# Mutating a minibinder against Vitreoscilla AhpD

The target was alkylhydroperoxidase AhpD from Vitreoscilla.

Target sequence: MKRISLSNLKSEPYQHMIQLDAQVNQMVQDAGIDEGFHHLLRLHGSRLNGCAFCVKLHLADALKHGENTERITLSAVWRESQYFSPAEKAALALIEALTHIDQAPLLENSYAQAQALWSEEALIALEWIGIVINAWNRIGIAGQLQAKP

Starting binder sequence: SEEERKKRIAAQYAIILGKHYVYVELYDDDDADDDERDEKRAELIDEFEDYLREYADEHGLDVDELKAEFAAFF

The predicted pose of the binder on its target:
Amino acid sequence: MKRISLSNLKSEPYQHMIQLDAQVNQMVQDAGIDEGFHHLLRLHGSRLNGCAFCVKLHLADALKHGENTERITLSAVWRESQYFSPAEKAALALIEALTHIDQAPLLENSYAQAQALWSEEALIALEWIGIVINAWNRIGIAGQLQAKP
Amino acid sequence: SEEERKKRIAAQYAIILGKHYVYVELYDDDDADDDERDEKRAELIDEFEDYLREYADEHGLDVDELKAEFAAFF
Repeated sequence: MKRISLSNLKSEPYQHMIQLDAQVNQMVQDAGIDEGFHHLLRLHGSRLNGCAFCVKLHLADALKHGENTERITLSAVWRESQYFSPAEKAALALIEALTHIDQAPLLENSYAQAQALWSEEALIALEWIGIVINAWNRIGIAGQLQAKP
Repeated sequence: SEEERKKRIAAQYAIILGKHYVYVELYDDDDADDDERDEKRAELIDEFEDYLREYADEHGLDVDELKAEFAAFF
């Protein structure tokens, strides 16, 4: 029996997810967050959730928008890297905390760091990136979307 | 302006929809080889670009800019 996909373009909830994502994309642009880094953050959350389809999709987008393979690879171990500024590390930490939402100390610590290094507008955008990518990861994983060559 | 922001969001919606359409449909066949997948990708892009013309007219968007932005993901 084949897994039922939630990726149905005629489904209103799916269309609303796309609309939400479009709103978030504009919010991210308004906040001045680099487009390549935006996709790197989505890749980061996707990797943590194990959504291979989303990792592949955002890898391509990150590279097209100026990210490089070293930063993308090292984002998995961002704490032990000098490839990221303090502000970028705070964003990576925030995405991680929003993904591991049941670990309350992670969010408290990452929020404080991000708040100190990002404008209020950017902080809101970063949180919405985390929310939206986690929702997309769940849709893809529940529907068994695969990363294929 | 708020009107220009709404147009940018409408453009983002179309780009996301198109990306999802192509990626989801492209990998429906587990047995496709690289040449078959490349051919199907081009076919799906062409199909969605037809939709983009209608969408651009409906939302007052520049169709050439929208198609170029969409194609950039592939």

All structures and binding effects described here were computed, and none was measured.

## The first helix and its two ends

Round 1 combined the binder mutations Y27A and F74K. Tyr27, late in the first helix, lay against target Lys148 and shared a backbone hydrogen bond with it, while terminal Phe74 grazed target Lys64. Predicted binding was essentially unchanged, so the starting sequence remained the working design. Ala27 kept the backbone bond and met target Leu145, and Lys74 found no lasting partner. Neither ring seemed essential.

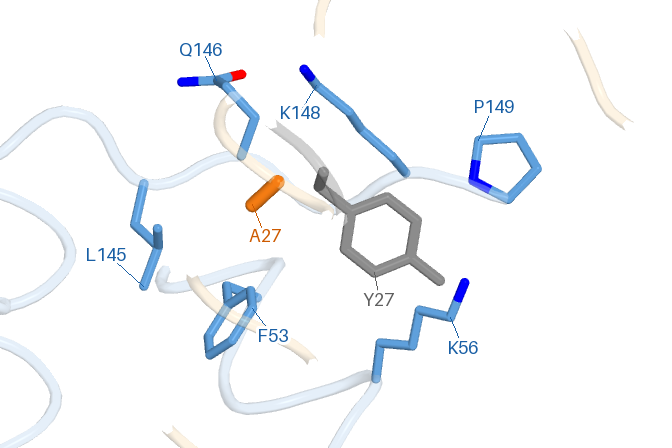
Y27A near target Leu145 and Lys148, with the old side chain gray, the new one orange and target residues blue. Throughout, dashed lines are the polar contacts of just the one model drawn; only those that persist from model to model count as bonds in the text.

Round 2 tried I16Y midway along that helix, where Ile16 rested on target Ile18, Asp21 and Ala22. The modelled interaction got much weaker. Tyr16 touched target Asp21 and Asn25 but not Ile18 or Ala22, suggesting that the ring was too large for this nonpolar patch.

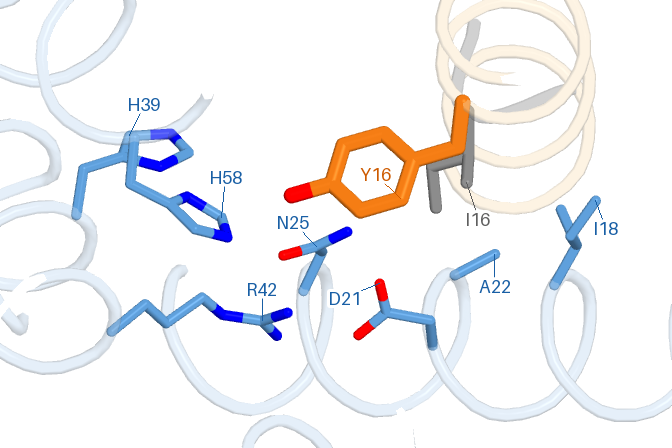
I16Y beside target Ile18, Asp21, Ala22 and Asn25.

Round 3 replaced the same isoleucine with proline, I16P. This was predicted to destabilize the complex severely, and the binder could not be placed reliably. Proline lacks the amide hydrogen needed for helical hydrogen bonding, so it may have distorted the helix.

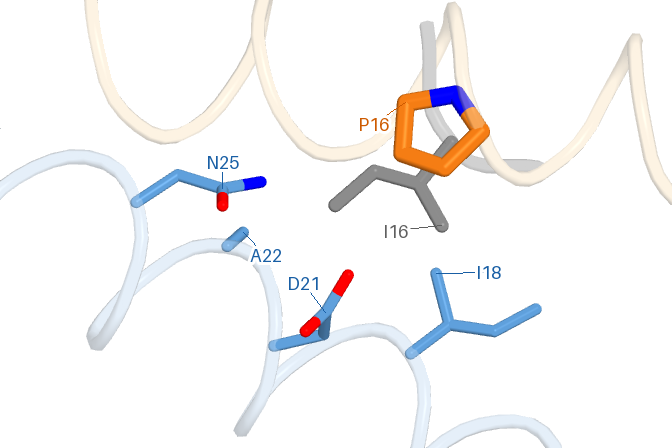
I16P with target Ile18, Asp21 and Ala22.

Round 4 paired R5M with F73L. Arg5, early in the first helix, touched target Gln26 and formed a salt bridge with Asp30; Phe73, in the third helix, contacted target Asp61 and Lys64. Predicted binding hardly moved. Met5 kept the Gln26 contact and Leu73 the backbone hydrogen bond to Lys64, so the lost salt bridge and ring appeared dispensable.

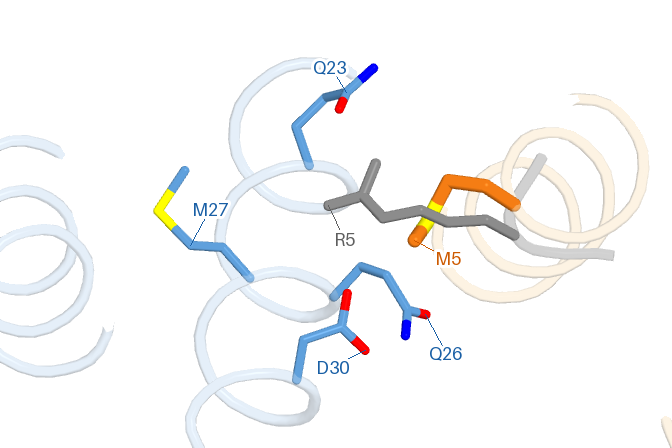
R5M near target Gln26 and Asp30.

In round 5, Y23R changed a first-helix tyrosine lying against target Phe53 and Leu57. No clear effect on affinity was expected. Arg23 retained only Leu57, while binder Tyr27 gained contacts with target Leu145 and the Gln146 backbone, perhaps in compensation.

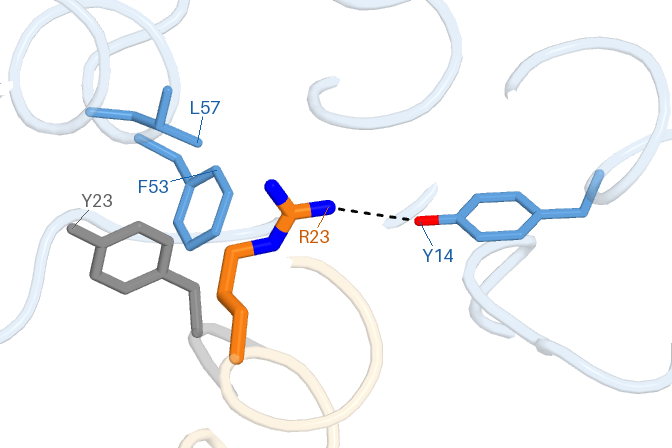
Y23R beside target Phe53 and Leu57.

Round 6 introduced Y13E in the first helix, where Tyr13 covered target Ile18 and Gln19. Predicted binding was reduced. Glu13 reached only Gln19, and binder Ile9 lost touch with target Ala22. A charged carboxylate was probably a poorer cover for nonpolar Ile18 than the ring.

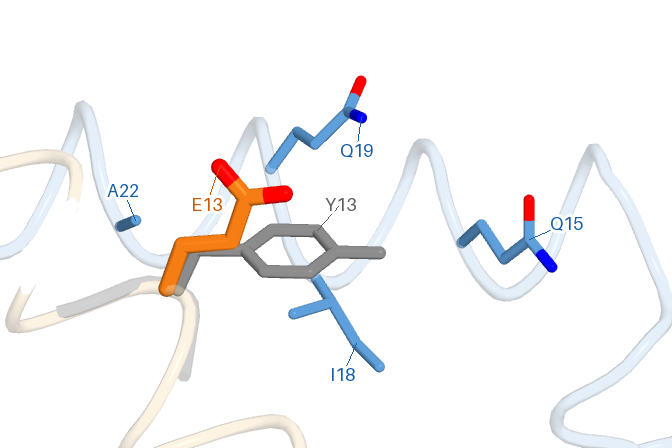
Y13E facing target Ile18 and Gln19.

Round 7 tested R5S, shortening the arginine that reached target Gln26 and Asp30. The modelled interaction stayed about as strong. Ser5 made no persistent contact, again suggesting that the salt bridge contributed little, as is common where water competes for the charges.

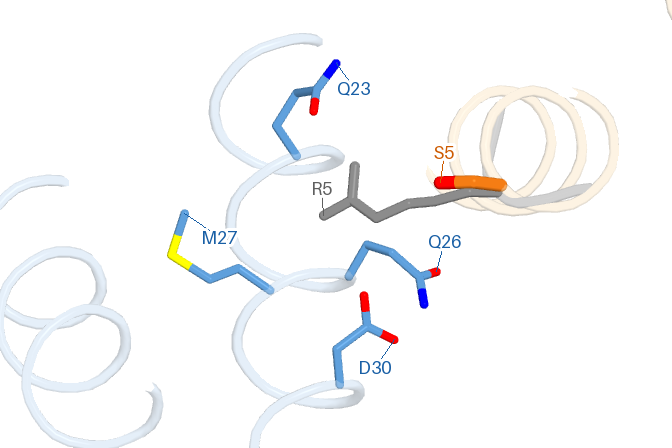
R5S near target Gln26 and Asp30.

Round 8 made Y27Q at the tyrosine beside target Lys148. The mutation was predicted to stabilize the complex and entered the working design. Gln27 kept the backbone bond to Lys148, nestled against target Phe53 and Leu145, and hydrogen-bonded to the backbone of target Gln146. A slender side chain with an amide tip may have combined packing and hydrogen bonding more comfortably than tyrosine, while alanine had no such tip.

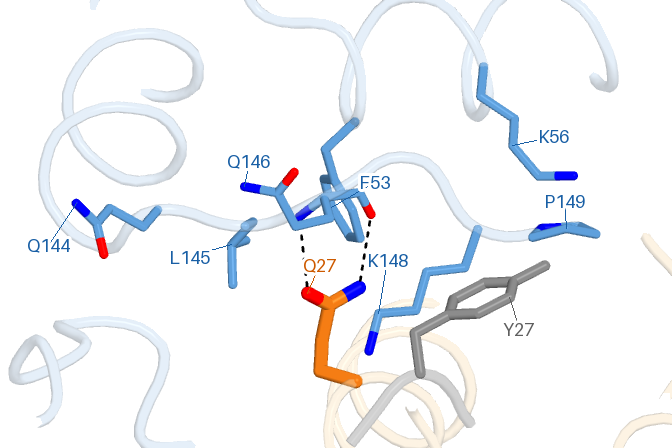
Y27Q among target Phe53, Leu145, Gln146 and Lys148.

## Along the target helix around Ala22

Round 9 repeated I16P, now alongside Gln27, again removing the isoleucine that sat on target Ile18, Asp21 and Ala22. Predicted binding fell sharply. Pro16 had no stable hold on the target, and binder Ile9 lost Ala22 too, consistent with both missing packing and a disturbed helix.

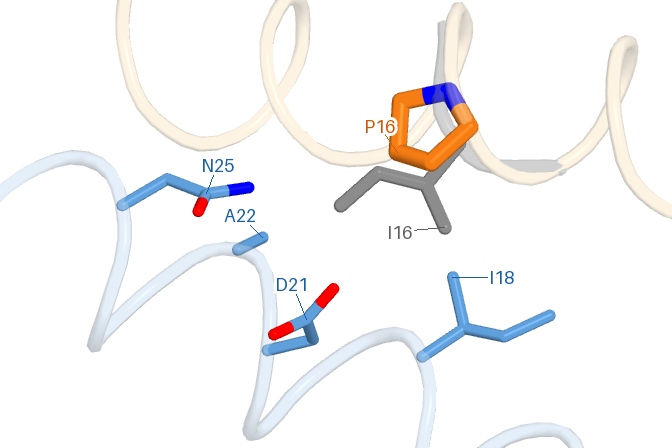
I16P opposite target Ile18, Asp21 and Ala22.

Round 10 combined R8D and I9S. Arg8 had leaned on and hydrogen-bonded to target Gln26, and Ile9 had fitted against target Ala22, Gln23 and Gln26. The pair was expected to reduce affinity greatly. Asp8 scarcely reached Gln26, Ser9 made only a hydrogen bond to Gln23, and binder Arg5 also left Gln26. Lost packing was the likely cause, although neither mutation was tested alone.

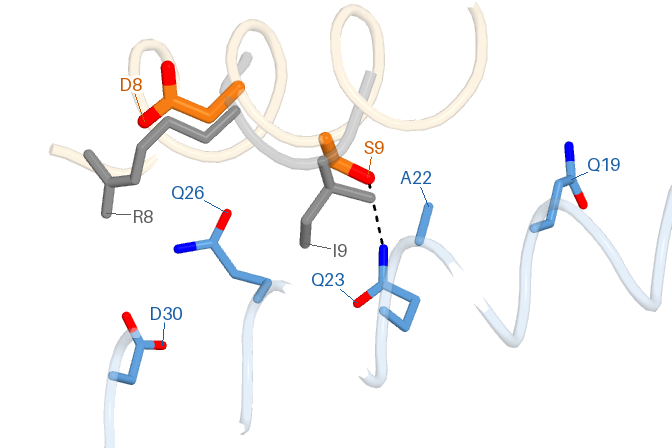
R8D and I9S near target Ala22, Gln23 and Gln26.

In round 11, I9V trimmed a carbon from that same isoleucine. Predicted binding held steady. Val9 still touched target Ala22, Gln23 and Gln26, so a smaller branched side chain apparently sufficed. The working design kept Ile9.

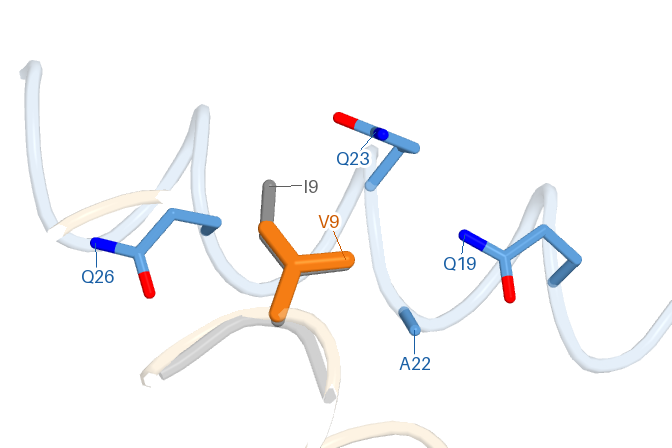
I9V against target Ala22, Gln23 and Gln26.

Round 12 brought Q12M and D29N. Gln12 had contacted target Ala22 and Asn25, hydrogen-bonding to the latter, while Asp29, in a binder loop, had no regular partner on the target. The complex was predicted to be about as stable as before. Met12 preserved the packing without the hydrogen bond, and Asn29 stayed unengaged, suggesting that this bond mattered little.

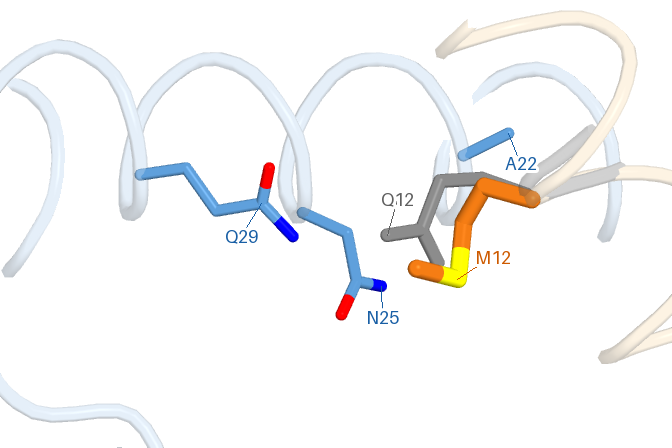
Q12M beside target Ala22 and Asn25.

Round 13 changed the same glutamine through Q12K and added H20L. His20, also in the first helix, had touched target Tyr14 and Trp136 and hydrogen-bonded to Tyr14. The modelled interaction got stronger, and both mutations joined Y27Q in the working design.

Lys12 lay along target Ala22, Asn25 and Gln26 and hydrogen-bonded to Gln26 and Gln29, while binder Arg8 gave up its own bond to Gln26. Leu20 settled among target Tyr14, Ile18 and Trp136. Lysine's reach plausibly suited the amide-rich surface, and leucine the largely nonpolar cluster, but their contributions could not be separated.

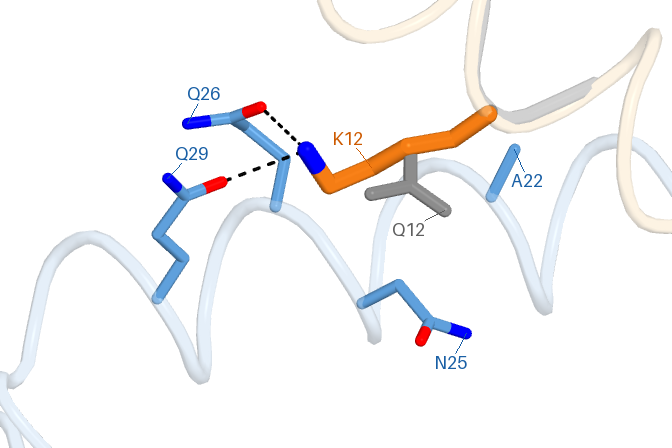
Q12K with target Ala22, Asn25, Gln26 and Gln29.

## Beside the target's N-terminal loop

Round 14 paired V24Q with R37Y. Val24, in the first helix, sat against target Ser7, and Arg37, in the second, brushed target Lys148 and Pro149. Predicted binding was greatly reduced. No trustworthy arrangement of the complex emerged, so contacts could not explain the loss or assign it to either mutation.

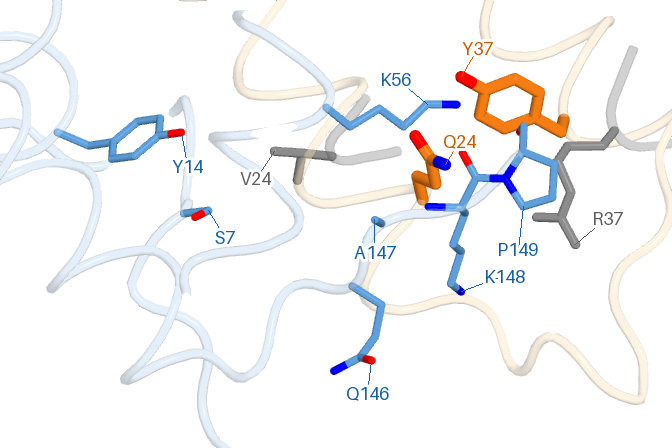
V24Q and R37Y laid onto the earlier design's pose, near target Ser7, Lys148 and Pro149.

Round 15 tried I9L and L17I in the first helix. Ile9 contacted target Ala22, Gln23 and Gln26, whereas Leu17 only skimmed target Leu9 and Ile18. The modelled interaction got weaker. Ile17 engaged both its neighbors more fully, but the new leucine traded packing against Gln26 for a backbone hydrogen bond. Binder Arg8 also lost its packing there, and binder Lys12 its hydrogen bond. Altered branching may have loosened the fit around target Gln26, though either mutation could have been responsible.

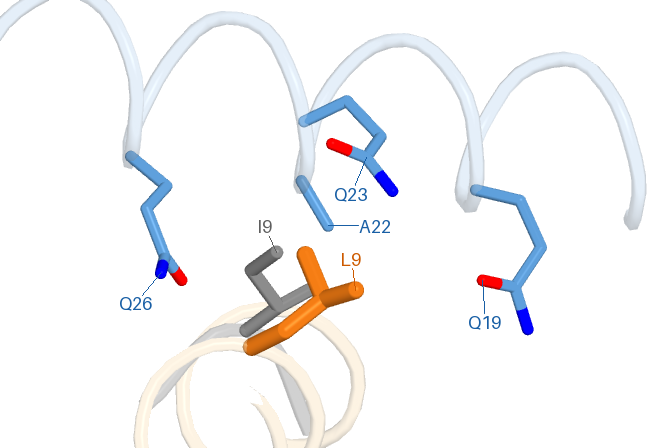
I9L near target Ala22, Gln23 and Gln26.

## Around target Asp61, Leu9 and Lys148

Round 16 combined K19R and D35E. Lys19, in the first helix, formed a salt bridge with target Asp61; Asp35, in the second, made no sustained contact. Expected affinity was about the same. Arg19 kept the bridge and Glu35 remained free of the target, as suited exchanges that conserved charge. Binder Phe73 lost contact with target Asp61 and His65 at no evident net cost.

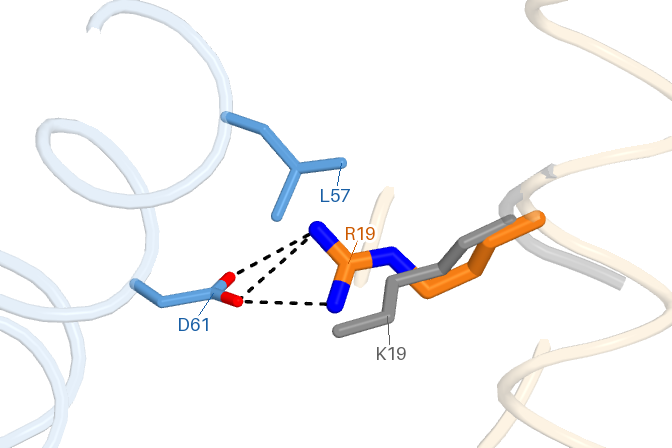
K19R beside target Leu57 and Asp61.

In round 17, Y21W enlarged a first-helix ring resting on target Leu9. This left predicted binding much as it was. Trp21 met the same residue, and binder Leu17 gained packing against target Leu9 and Ile18. Either aromatic side chain seemed adequate.

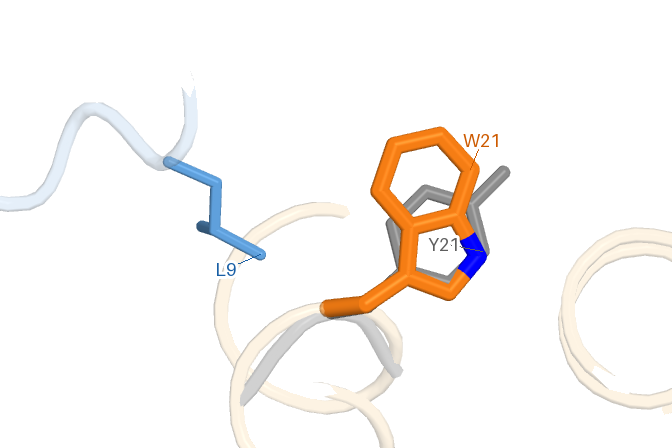
Y21W next to target Leu9.

Round 18 tested D29Y at the loop aspartate, which by then lightly touched target Lys148. The modelled interaction was neither clearly stronger nor weaker. Tyr29 formed no lasting contact, probably because it lay outside the main binding surface.

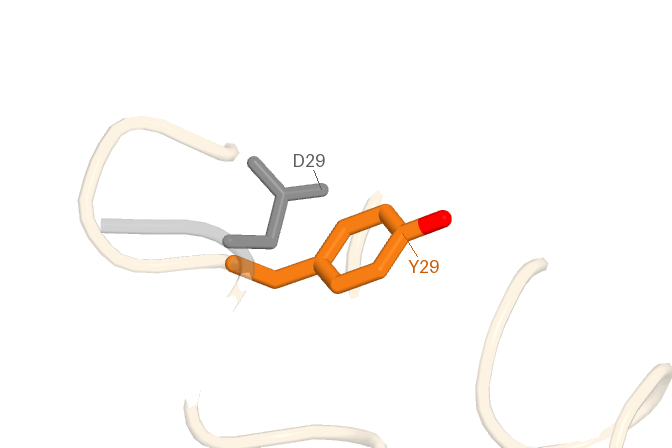
D29Y, with no target residue close enough to be drawn.

Round 19 made Y23E and Q27F. Tyr23 lay on target Phe53 and Leu57, while Gln27 touched target Phe53, Leu145 and Lys148 and bonded to the Gln146 backbone. Predicted binding was effectively unchanged, and neither mutation was kept. Glu23 preserved the packing and added a salt bridge to target Lys56. Phe27 lay against target Leu145, Gln146 and Lys148 but lost the Phe53 contact and the Gln146 hydrogen bond. A gain at one position may have offset a loss at the other.

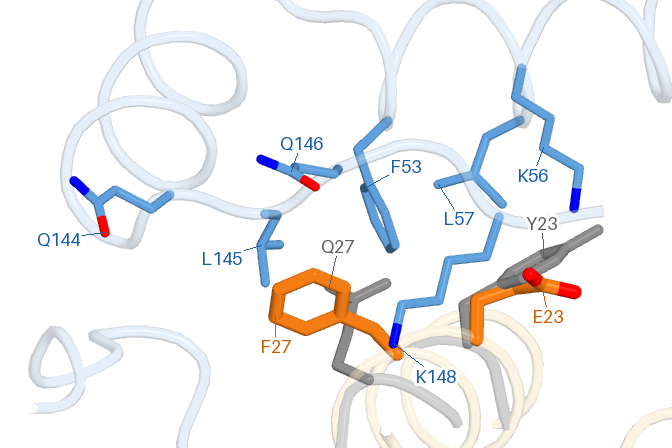
Y23E and Q27F near target Phe53, Lys56, Leu57 and Gln146.

## The whole interface

The best design carried Y27Q, Q12K and H20L, and its predicted binding was greatly improved over the start, with a confidently modelled interface.

Final binder sequence: SEEERKKRIAAKYAIILGKLYVYVELQDDDDADDDERDEKRAELIDEFEDYLREYADEHGLDVDELKAEFAAFF

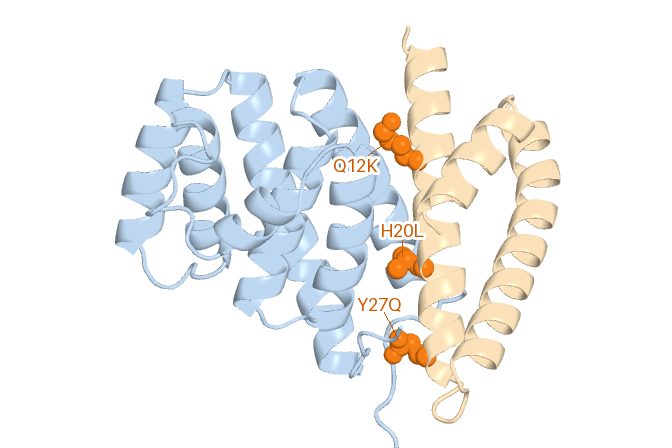
The final complex, with the target pale blue, the binder pale orange and side chains that differ from the start as orange spheres.

The predictions favored an unbroken first helix presenting nonpolar side chains to target Ile18 and Ala22. On the binder, this meant isoleucine or valine at position 9, tyrosine at 13 and isoleucine at 16. They also favored binder Lys12 and Leu20 as a pair, the former reaching target Gln26 and Gln29 and the latter meeting target Tyr14, Ile18 and Trp136. At binder position 27, they preferred glutamine to the original tyrosine, probably because it both packed and bonded to the target backbone.

Binder positions 5, 21, 23, 29, 35, 73 and 74 tolerated the replacements tried, and position 19 accepted either lysine or arginine opposite target Asp61. The predictions argued against proline or tyrosine at 16 and glutamate at 13, as well as the pairs R8D with I9S, I9L with L17I, and V24Q with R37Y.